# Tuning a nanobody against an archaeal RNA-binding protein

An arginine sat at the end of a helix on the target, an RNA-binding protein from a Thermoprotei archaeon, and the starting nanobody laid the backbone of its CDR3 loop against it. To one side was a patch of hydrophobic side chains, which CDR3 also reached. Nearby, a cluster of lysines faced CDR2, while the nanobody's framework leaned on the helix.

The target sequence: MPKISKLWAEIEATVRIGKKGLSENIINEIKNQLKSRGVVKIKVLRNYAEATPNFDRFRFAEEIAEKTESVLLGVRGRCILLAEKKYALKLKPKSRKRRRR

The starting nanobody: EVQLVESGGGLVQAGGSLGLSCSASGLTFSNYNTGWYRQAPGKQREFVARIERDGSTDYADTVKGRFTISRDNAKNTVYLQMNSLKPEDTAVYYCSSASIFGPPYWGQGTLVTVSS

Predicted starting complex, target first:
């Protein structure tokens, strides 16, 4: 299984969130890409971030993960990396192991 | 060049069964996650079933117990057996395969119509 750093480097951002924001169509597209690939990289366009009062990219990423029932792997700049829950269990890096039980 | 071709769509009465096939050239299904998606008129495309490289399967809640996905590696073909069909299963069914690093490949779709 590839490491999260390789996913960041090699996965293209295939979902872009612009002025229309996190619509039901975008949520459905994210879910479908999670089912097909196991992961998805999302680009939050500047026009959305600048138009949104008090925009917090980390809170937005958590909202997306919750609405798509996925796992947030990270946020870098305006890019968000999500994984399907089943796939995320296979990706856990040793240095980032969470205490889960 | 990668091509996915669905077949087996048609008209079937509610309660009936239908088998779909997806054949591939230019990729080997055992190296990809492959799934079925469907799109009814006026609705968004939705996930139906997936078979992963390791053979594990996953299903949408709306089809669990009625649909079965399988793969024949020798024929490089993925199947969707649909039983106990309902009118709400009417849709164009698409086969799709993806690896983690590239965009998914899609077939052209095959129409399934379930009449009352």

Every structure and outcome here was computed, and none was measured. Residues are numbered sequentially along each chain, without an antibody numbering scheme. A script chose the swaps, all on the binder, and each candidate was built from and compared with the incumbent, the best design up to that point.

1. The candidate with N33S in CDR1 and R50Q and R53F in CDR2 was predicted to be affinity-lowering. The binder's R50 had formed a salt bridge with the target's E84 and a hydrogen bond to the backbone of K35, whereas N33 only grazed the target and R53 had no lasting partner. The new complex could not be placed reliably. Losing the arginine's charge was a plausible cause, though the swaps could not be separated.

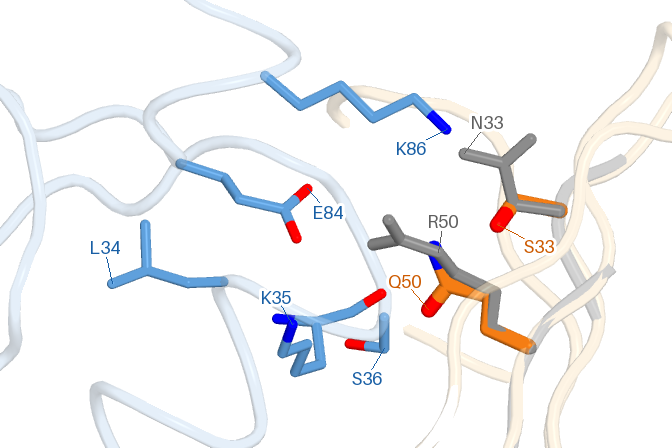
R50Q and N33S laid onto the earlier pose near the target's K35, S36 and E84, with old side chains in gray, new ones in orange and target residues in blue. Throughout, dashed lines are the polar contacts of just the one model drawn; the text goes by what most predictions agree on, which may be fewer bonds.

2. Introduced together, R50I and D58S in CDR2 and F101L in CDR3 impaired predicted binding. The binder's D58 had paired with the target's K35, and its F101 had rested against the target's P2, K6, L7 and E10. With both CDR2 charges gone and the aromatic ring replaced, no dependable pose emerged, and no single swap could be blamed.

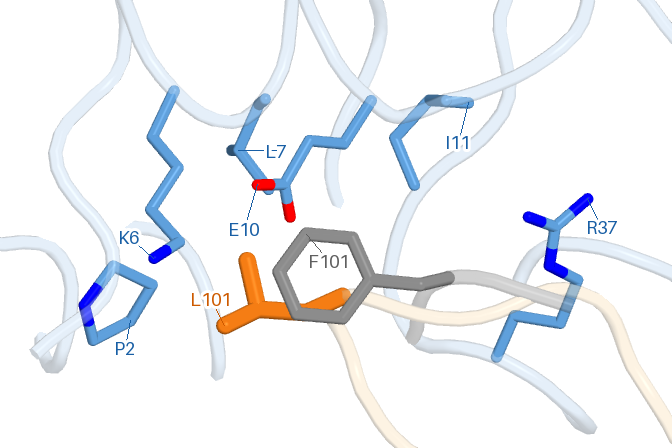
F101L beside the target's P2, K6, L7 and E10.

3. With E52L and R53G in CDR2 and A98V in CDR3, predicted affinity fell below the incumbent's. The binder's E52 had made salt bridges to the target's K86 and K90, and its small A98 had sat against the target's S36. Leucine cannot pair with lysine, glycine loosens a loop, and valine needs more room than alanine. Any of these might have left the pose as uncertain as it was.

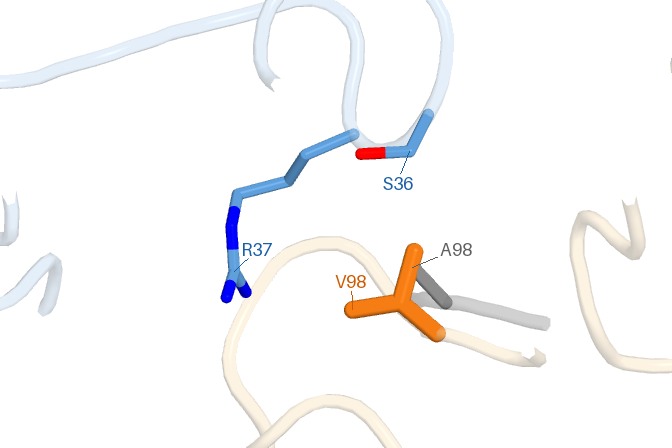
A98V next to the target's S36 and R37.

4. R50F, alone in CDR2, was a predicted downgrade, and the binder found no convincing placement. Arginine had lain close to the like charges of the target's K35 and K86, so a neutral residue might have seemed a relief. But phenylalanine can neither pair with the target's E84 nor donate a hydrogen bond to the K35 backbone. Those polar links apparently outweighed the repulsion.

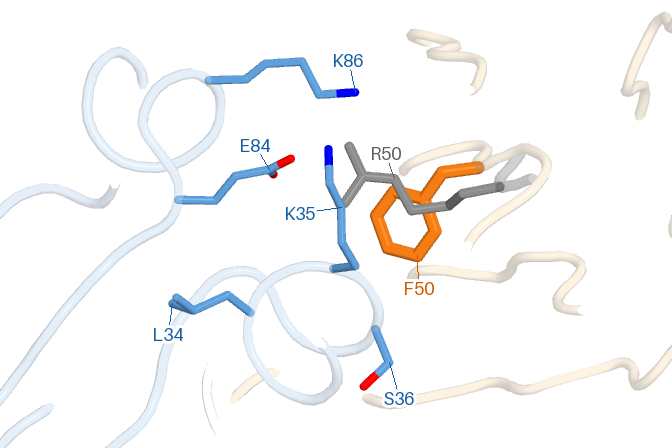
R50F among the target's K35, E84 and K86.

5. The CDR2 swap E52R also came out as affinity-lowering in the prediction. It put a positive charge where glutamate had paired with the target's K86 and K90, and the complex no longer settled into a trustworthy arrangement. Repulsion from the lysines was a likely reason, although this swap could not tell the harm of adding arginine from the cost of removing glutamate.

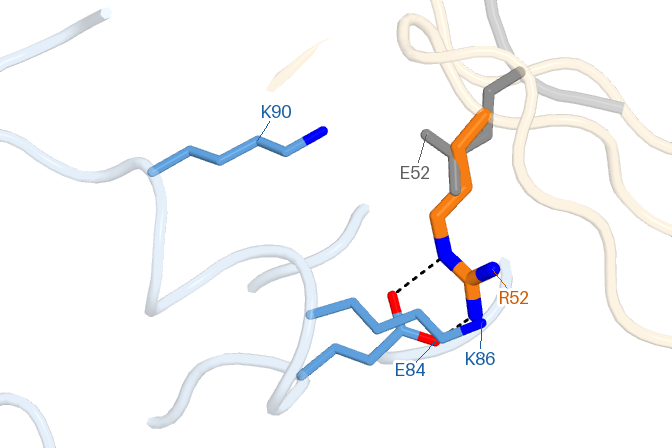
E52R near the target's E84, K86 and K90.

6. Putting F101D into CDR3 weakened modelled binding. Phenylalanine had covered the target's P2 and L7 and lain along K6 and E10, while the aspartate version had no reliable pose. A short, charged side chain probably made a poor cover for that greasy surface, especially with the target's acidic E10 beside it.

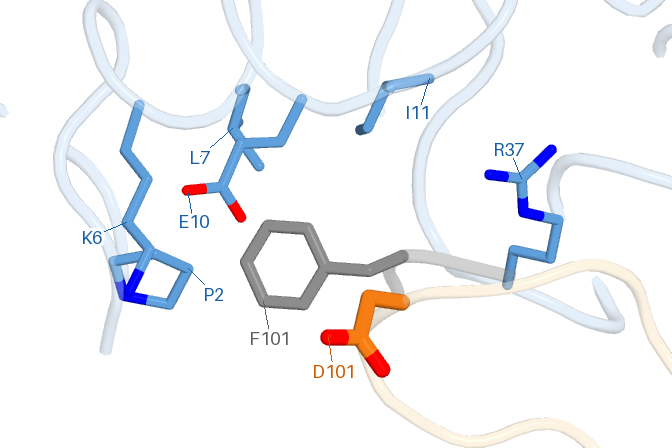
F101D laid onto the earlier pose, with the target's P2, K6, L7 and E10.

7. For S56F in CDR2 with I100V and F101W in CDR3, computed affinity dropped relative to the incumbent. The binder's S56 had hydrogen-bonded to the target's K86, and its I100 had nestled against the target's P2, L7 and Y87. The candidate removed that hydroxyl, shortened position 100 and enlarged the ring at 101. Its placement was uncertain, and the responsible swap remained unknown.

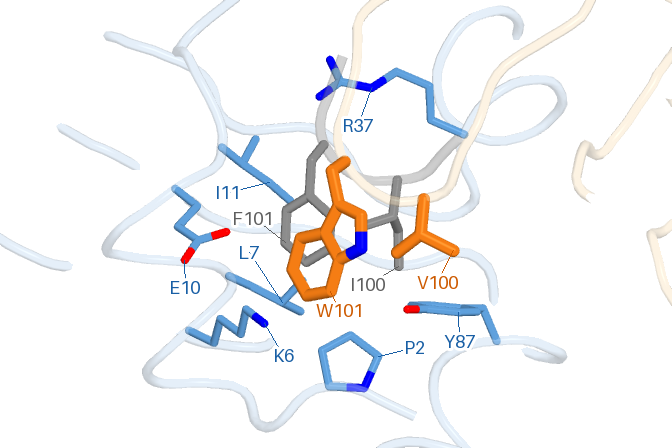
I100V and F101W laid onto the earlier pose, near the target's P2, L7, E10 and Y87.

8. F101L by itself was a roughly neutral swap for predicted binding, and the incumbent stayed. Leucine kept the contact with the target's P2 and made a backbone hydrogen bond to R37, but gave up K6, L7 and E10. This CDR3 position therefore seemed to accept a sizeable hydrophobic residue without a ring. The result also pointed to the CDR2 swaps as the likelier trouble in candidate 2.

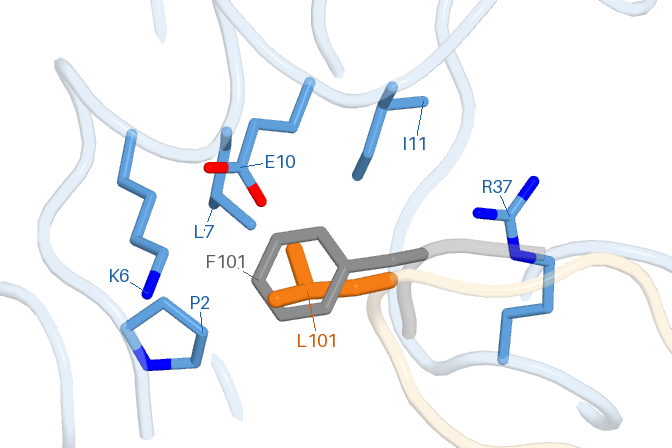
F101L with the target's P2, L7, E10 and R37.

9. I100E, in CDR3, was predicted to be affinity-enhancing and became the incumbent. Glutamate kept isoleucine's contacts with the target's P2, L7, Y87 and R37, reached I11 and V39, and added a hydrogen bond to Y87. Its carbon stem apparently did the packing while its tip found a polar partner. Elsewhere, the binder's D54 paired with the target's K90 and its D58 switched from K35 to K86, while framework hydrogen bonds to the target's S36 and N32 were lost.

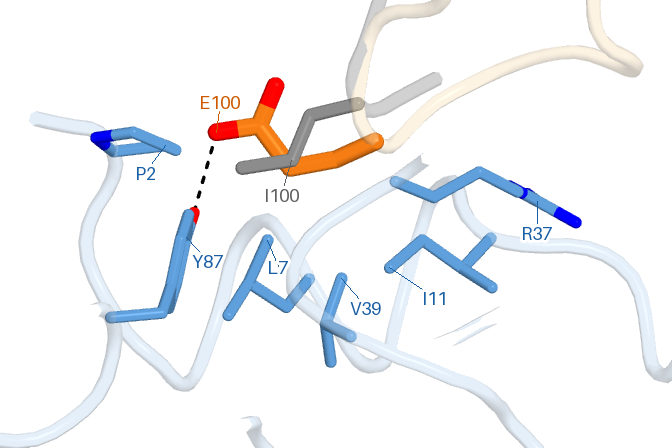
I100E among the target's L7, I11, V39 and Y87.

10. Adding E52L and T57I in CDR2 and S99T in CDR3 improved predicted binding, and all three were carried forward. Position 52 lost its salt bridges to the target's K86 and K90, position 57 lost a glancing touch on K86, and position 99 still only brushed R37. The gains came elsewhere: the binder's N33 hydrogen-bonded to the backbone of the target's S36, its Y37 met N32, and its R45 backbone bonded to N28. The swapped residues' own contacts did not explain the improvement. Glutamate at 52 was dispensable here, perhaps because D54 and D58 now served those lysines.

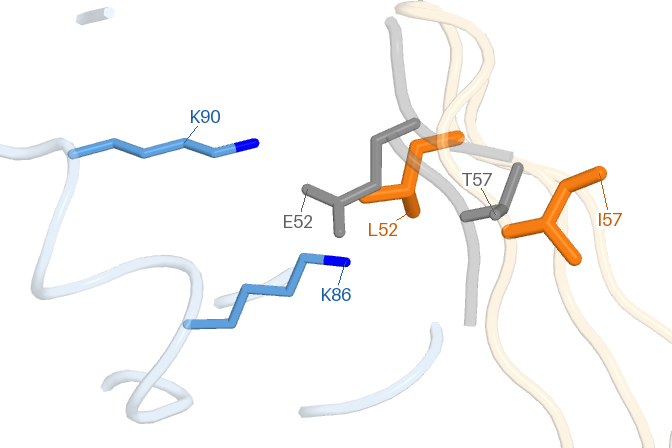
E52L and T57I near the target's K86 and K90.

11. With D54F in CDR2, predicted affinity decreased. Phenylalanine traded the salt bridge to the target's K90 for packing against M1, Y87 and K90. Other contacts rearranged too: the binder's N33 moved its hydrogen bond from the target's S36 to R37, and framework contacts with the target's N25 and N32 disappeared. The extra packing did not seem to repay the lost charge pair and the disturbance.

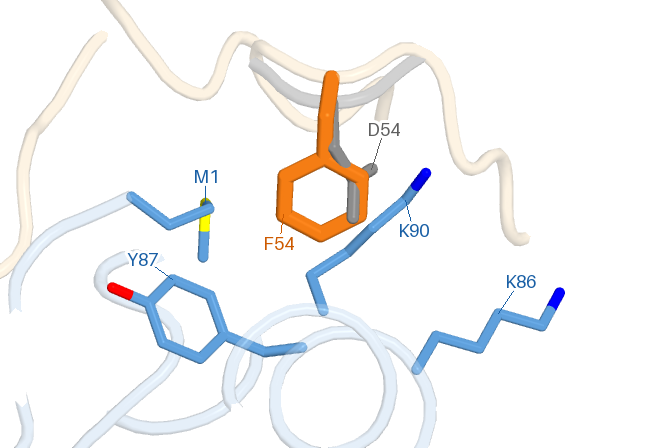
D54F near the target's M1, Y87 and K90, with the old binder laid onto the new pose.

12. N33Y, in CDR1, was a large downgrade in the prediction. Asparagine had hydrogen-bonded to the backbone of the target's S36, whereas tyrosine pressed against S36 and R37. The binder shifted, and its framework residues Y37, Q44 and R45 lost contacts with the target's N28 and N32. The ring was probably too bulky for the gap and levered the framework off the helix.

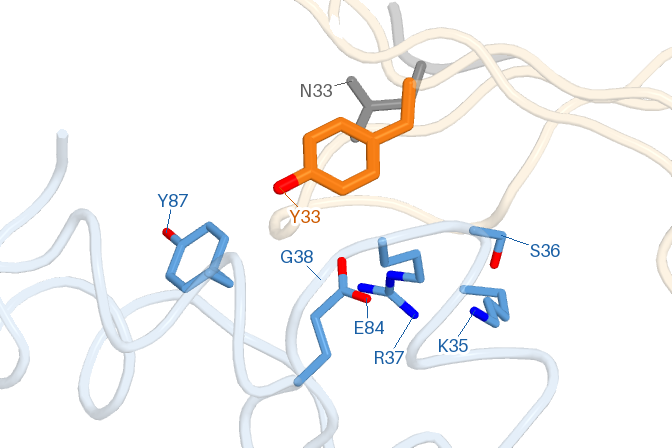
N33Y beside the target's K35, S36 and R37.

13. The combination of S56R in CDR2 with E100D and G102A in CDR3 was predicted to be strongly affinity-lowering, and it yielded no credible pose. Each swap had a possible cost. Arginine brought positive charge near the target's K86, aspartate had less reach toward the target's Y87, and alanine restricted a glycine whose backbone had hydrogen-bonded to the target's R37. Their separate effects were not resolved.

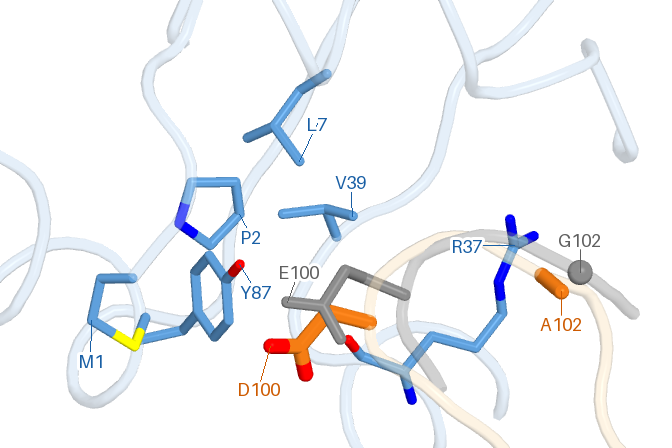
E100D and G102A laid onto the earlier pose, near the target's L7, R37, V39 and Y87.

14. Introducing T99D into CDR3 impaired modelled binding. Like threonine, aspartate only skimmed the target's R37, so the added negative charge earned no salt bridge. The binder's Y37 also lost its contact with the target's N32. Little changed at the swapped position itself, which left the decline largely unexplained.

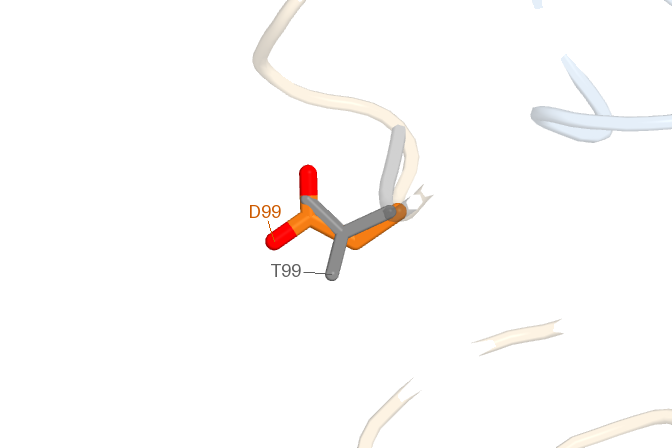
T99D, with no target residue close enough to be drawn.

15. With F101S in CDR3, predicted affinity fell far below the incumbent's. The ring's packing against the target's P2, K6, L7 and E10 gave way to a complex that could not be positioned with confidence. Serine, like aspartate earlier, is small and polar, while leucine had been tolerated. Together these swaps suggested that hydrophobic bulk was what mattered here.

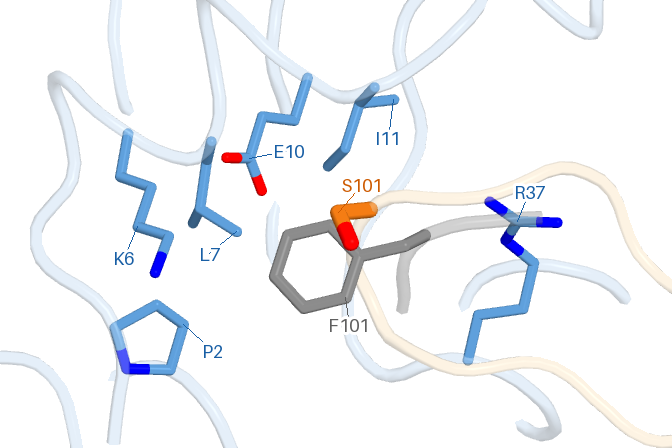
F101S facing the target's P2, K6, L7 and E10.

16. P104A, late in CDR3, was a large predicted upgrade and became the incumbent. Proline had leaned on the target's R37, while alanine hardly reached it, and the binder's E100 lost its backbone hydrogen bond to the same arginine. Those losses did not account for the gain. One possibility was that removing proline's rigid ring let the loop settle more comfortably.

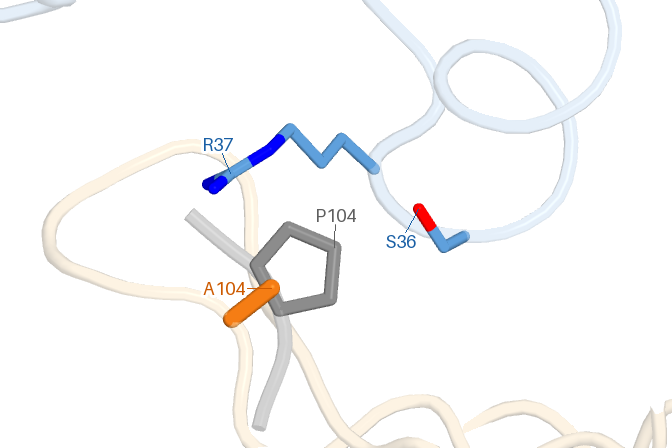
P104A near the target's S36 and R37.

17. The candidate carrying L52P and I57T in CDR2 and E100P in CDR3 was computed to be affinity-lowering. Positions 52 and 57 had no lasting target contact before or after, though the binder's D58 regained its salt bridge to the target's K35 and drew near the like-charged E84. Proline at 100 still touched the target's V39 and Y87, but lost L7 and the hydrogen bond to Y87. That was the most visible cost, although the CDR2 swaps could also have contributed.

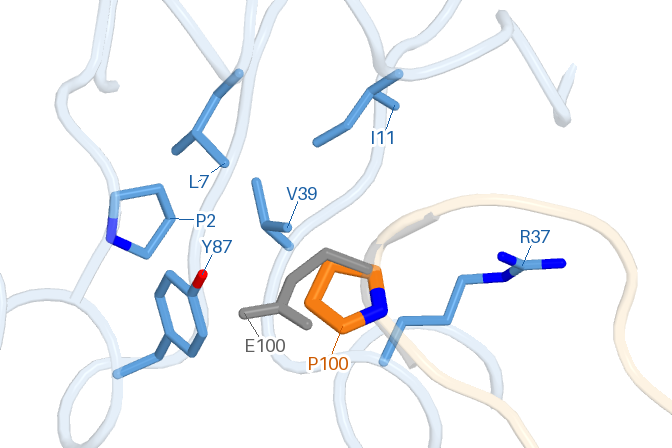
E100P among the target's L7, V39 and Y87.

18. Placing P103W in CDR3 severely impaired predicted binding. Proline had made only faint contact with the target's R37, yet the tryptophan version had no dependable pose. The proline may have shaped the loop beside G102, or the large ring may simply not have fitted.

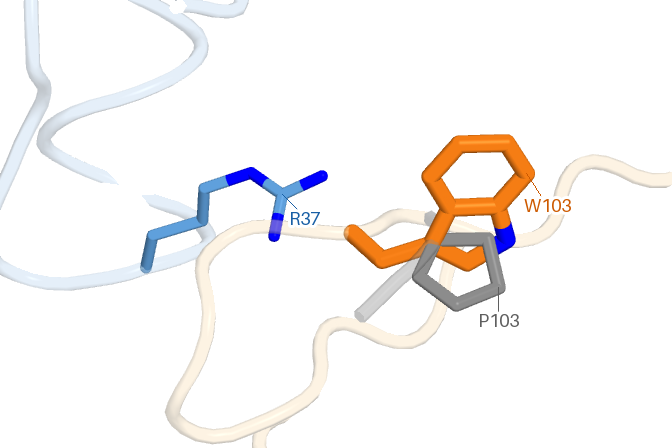
P103W laid onto the earlier pose, next to the target's R37.

The best design overall was candidate 16, which carried E52L, T57I, S99T, I100E and P104A. It had a confidently modelled interface and ranked far above the start in predicted binding.

The final nanobody: EVQLVESGGGLVQAGGSLGLSCSASGLTFSNYNTGWYRQAPGKQREFVARILRDGSIDYADTVKGRFTISRDNAKNTVYLQMNSLKPEDTAVYYCSSATEFGPAYWGQGTLVTVSS

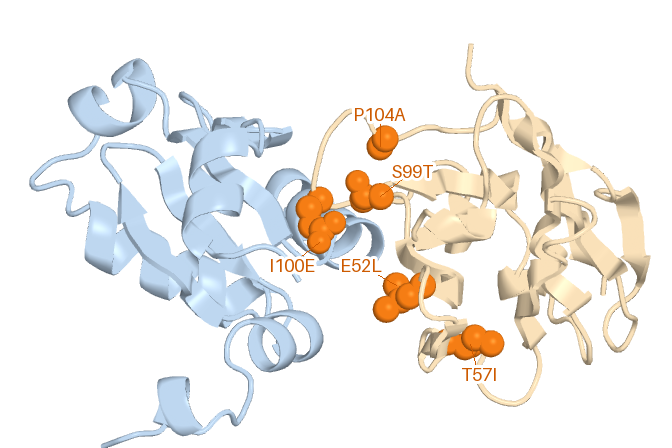
The whole final complex, with the target in pale blue, the binder in pale orange and the side chains that differ from the start as orange spheres.

For this target, the predictions favored a CDR3 that combined packing with backbone hydrogen bonds. Position 101 needed a sizeable hydrophobic side chain, phenylalanine or leucine, on the patch around the target's P2 and L7. Position 100 did best with glutamate, which lay against the target's L7 and V39 and hydrogen-bonded to Y87. The backbones of the binder's T99 and G102 held the target's R37, and alanine was preferred to proline at 104.

In CDR2, the predictions favored charge matching: the binder's R50 with the target's E84, D54 with K90, and D58 with K86. Along the target's helix, the compact N33 and A98 met S36, while the framework's Y37, Q44, R45 and F47 followed the stretch from E24 to K35.

The swaps to avoid, by the same predictions, were small polar residues at 101, arginine at 52, aspartate at 99, and aromatic rings at 33, 50, 54 or 103.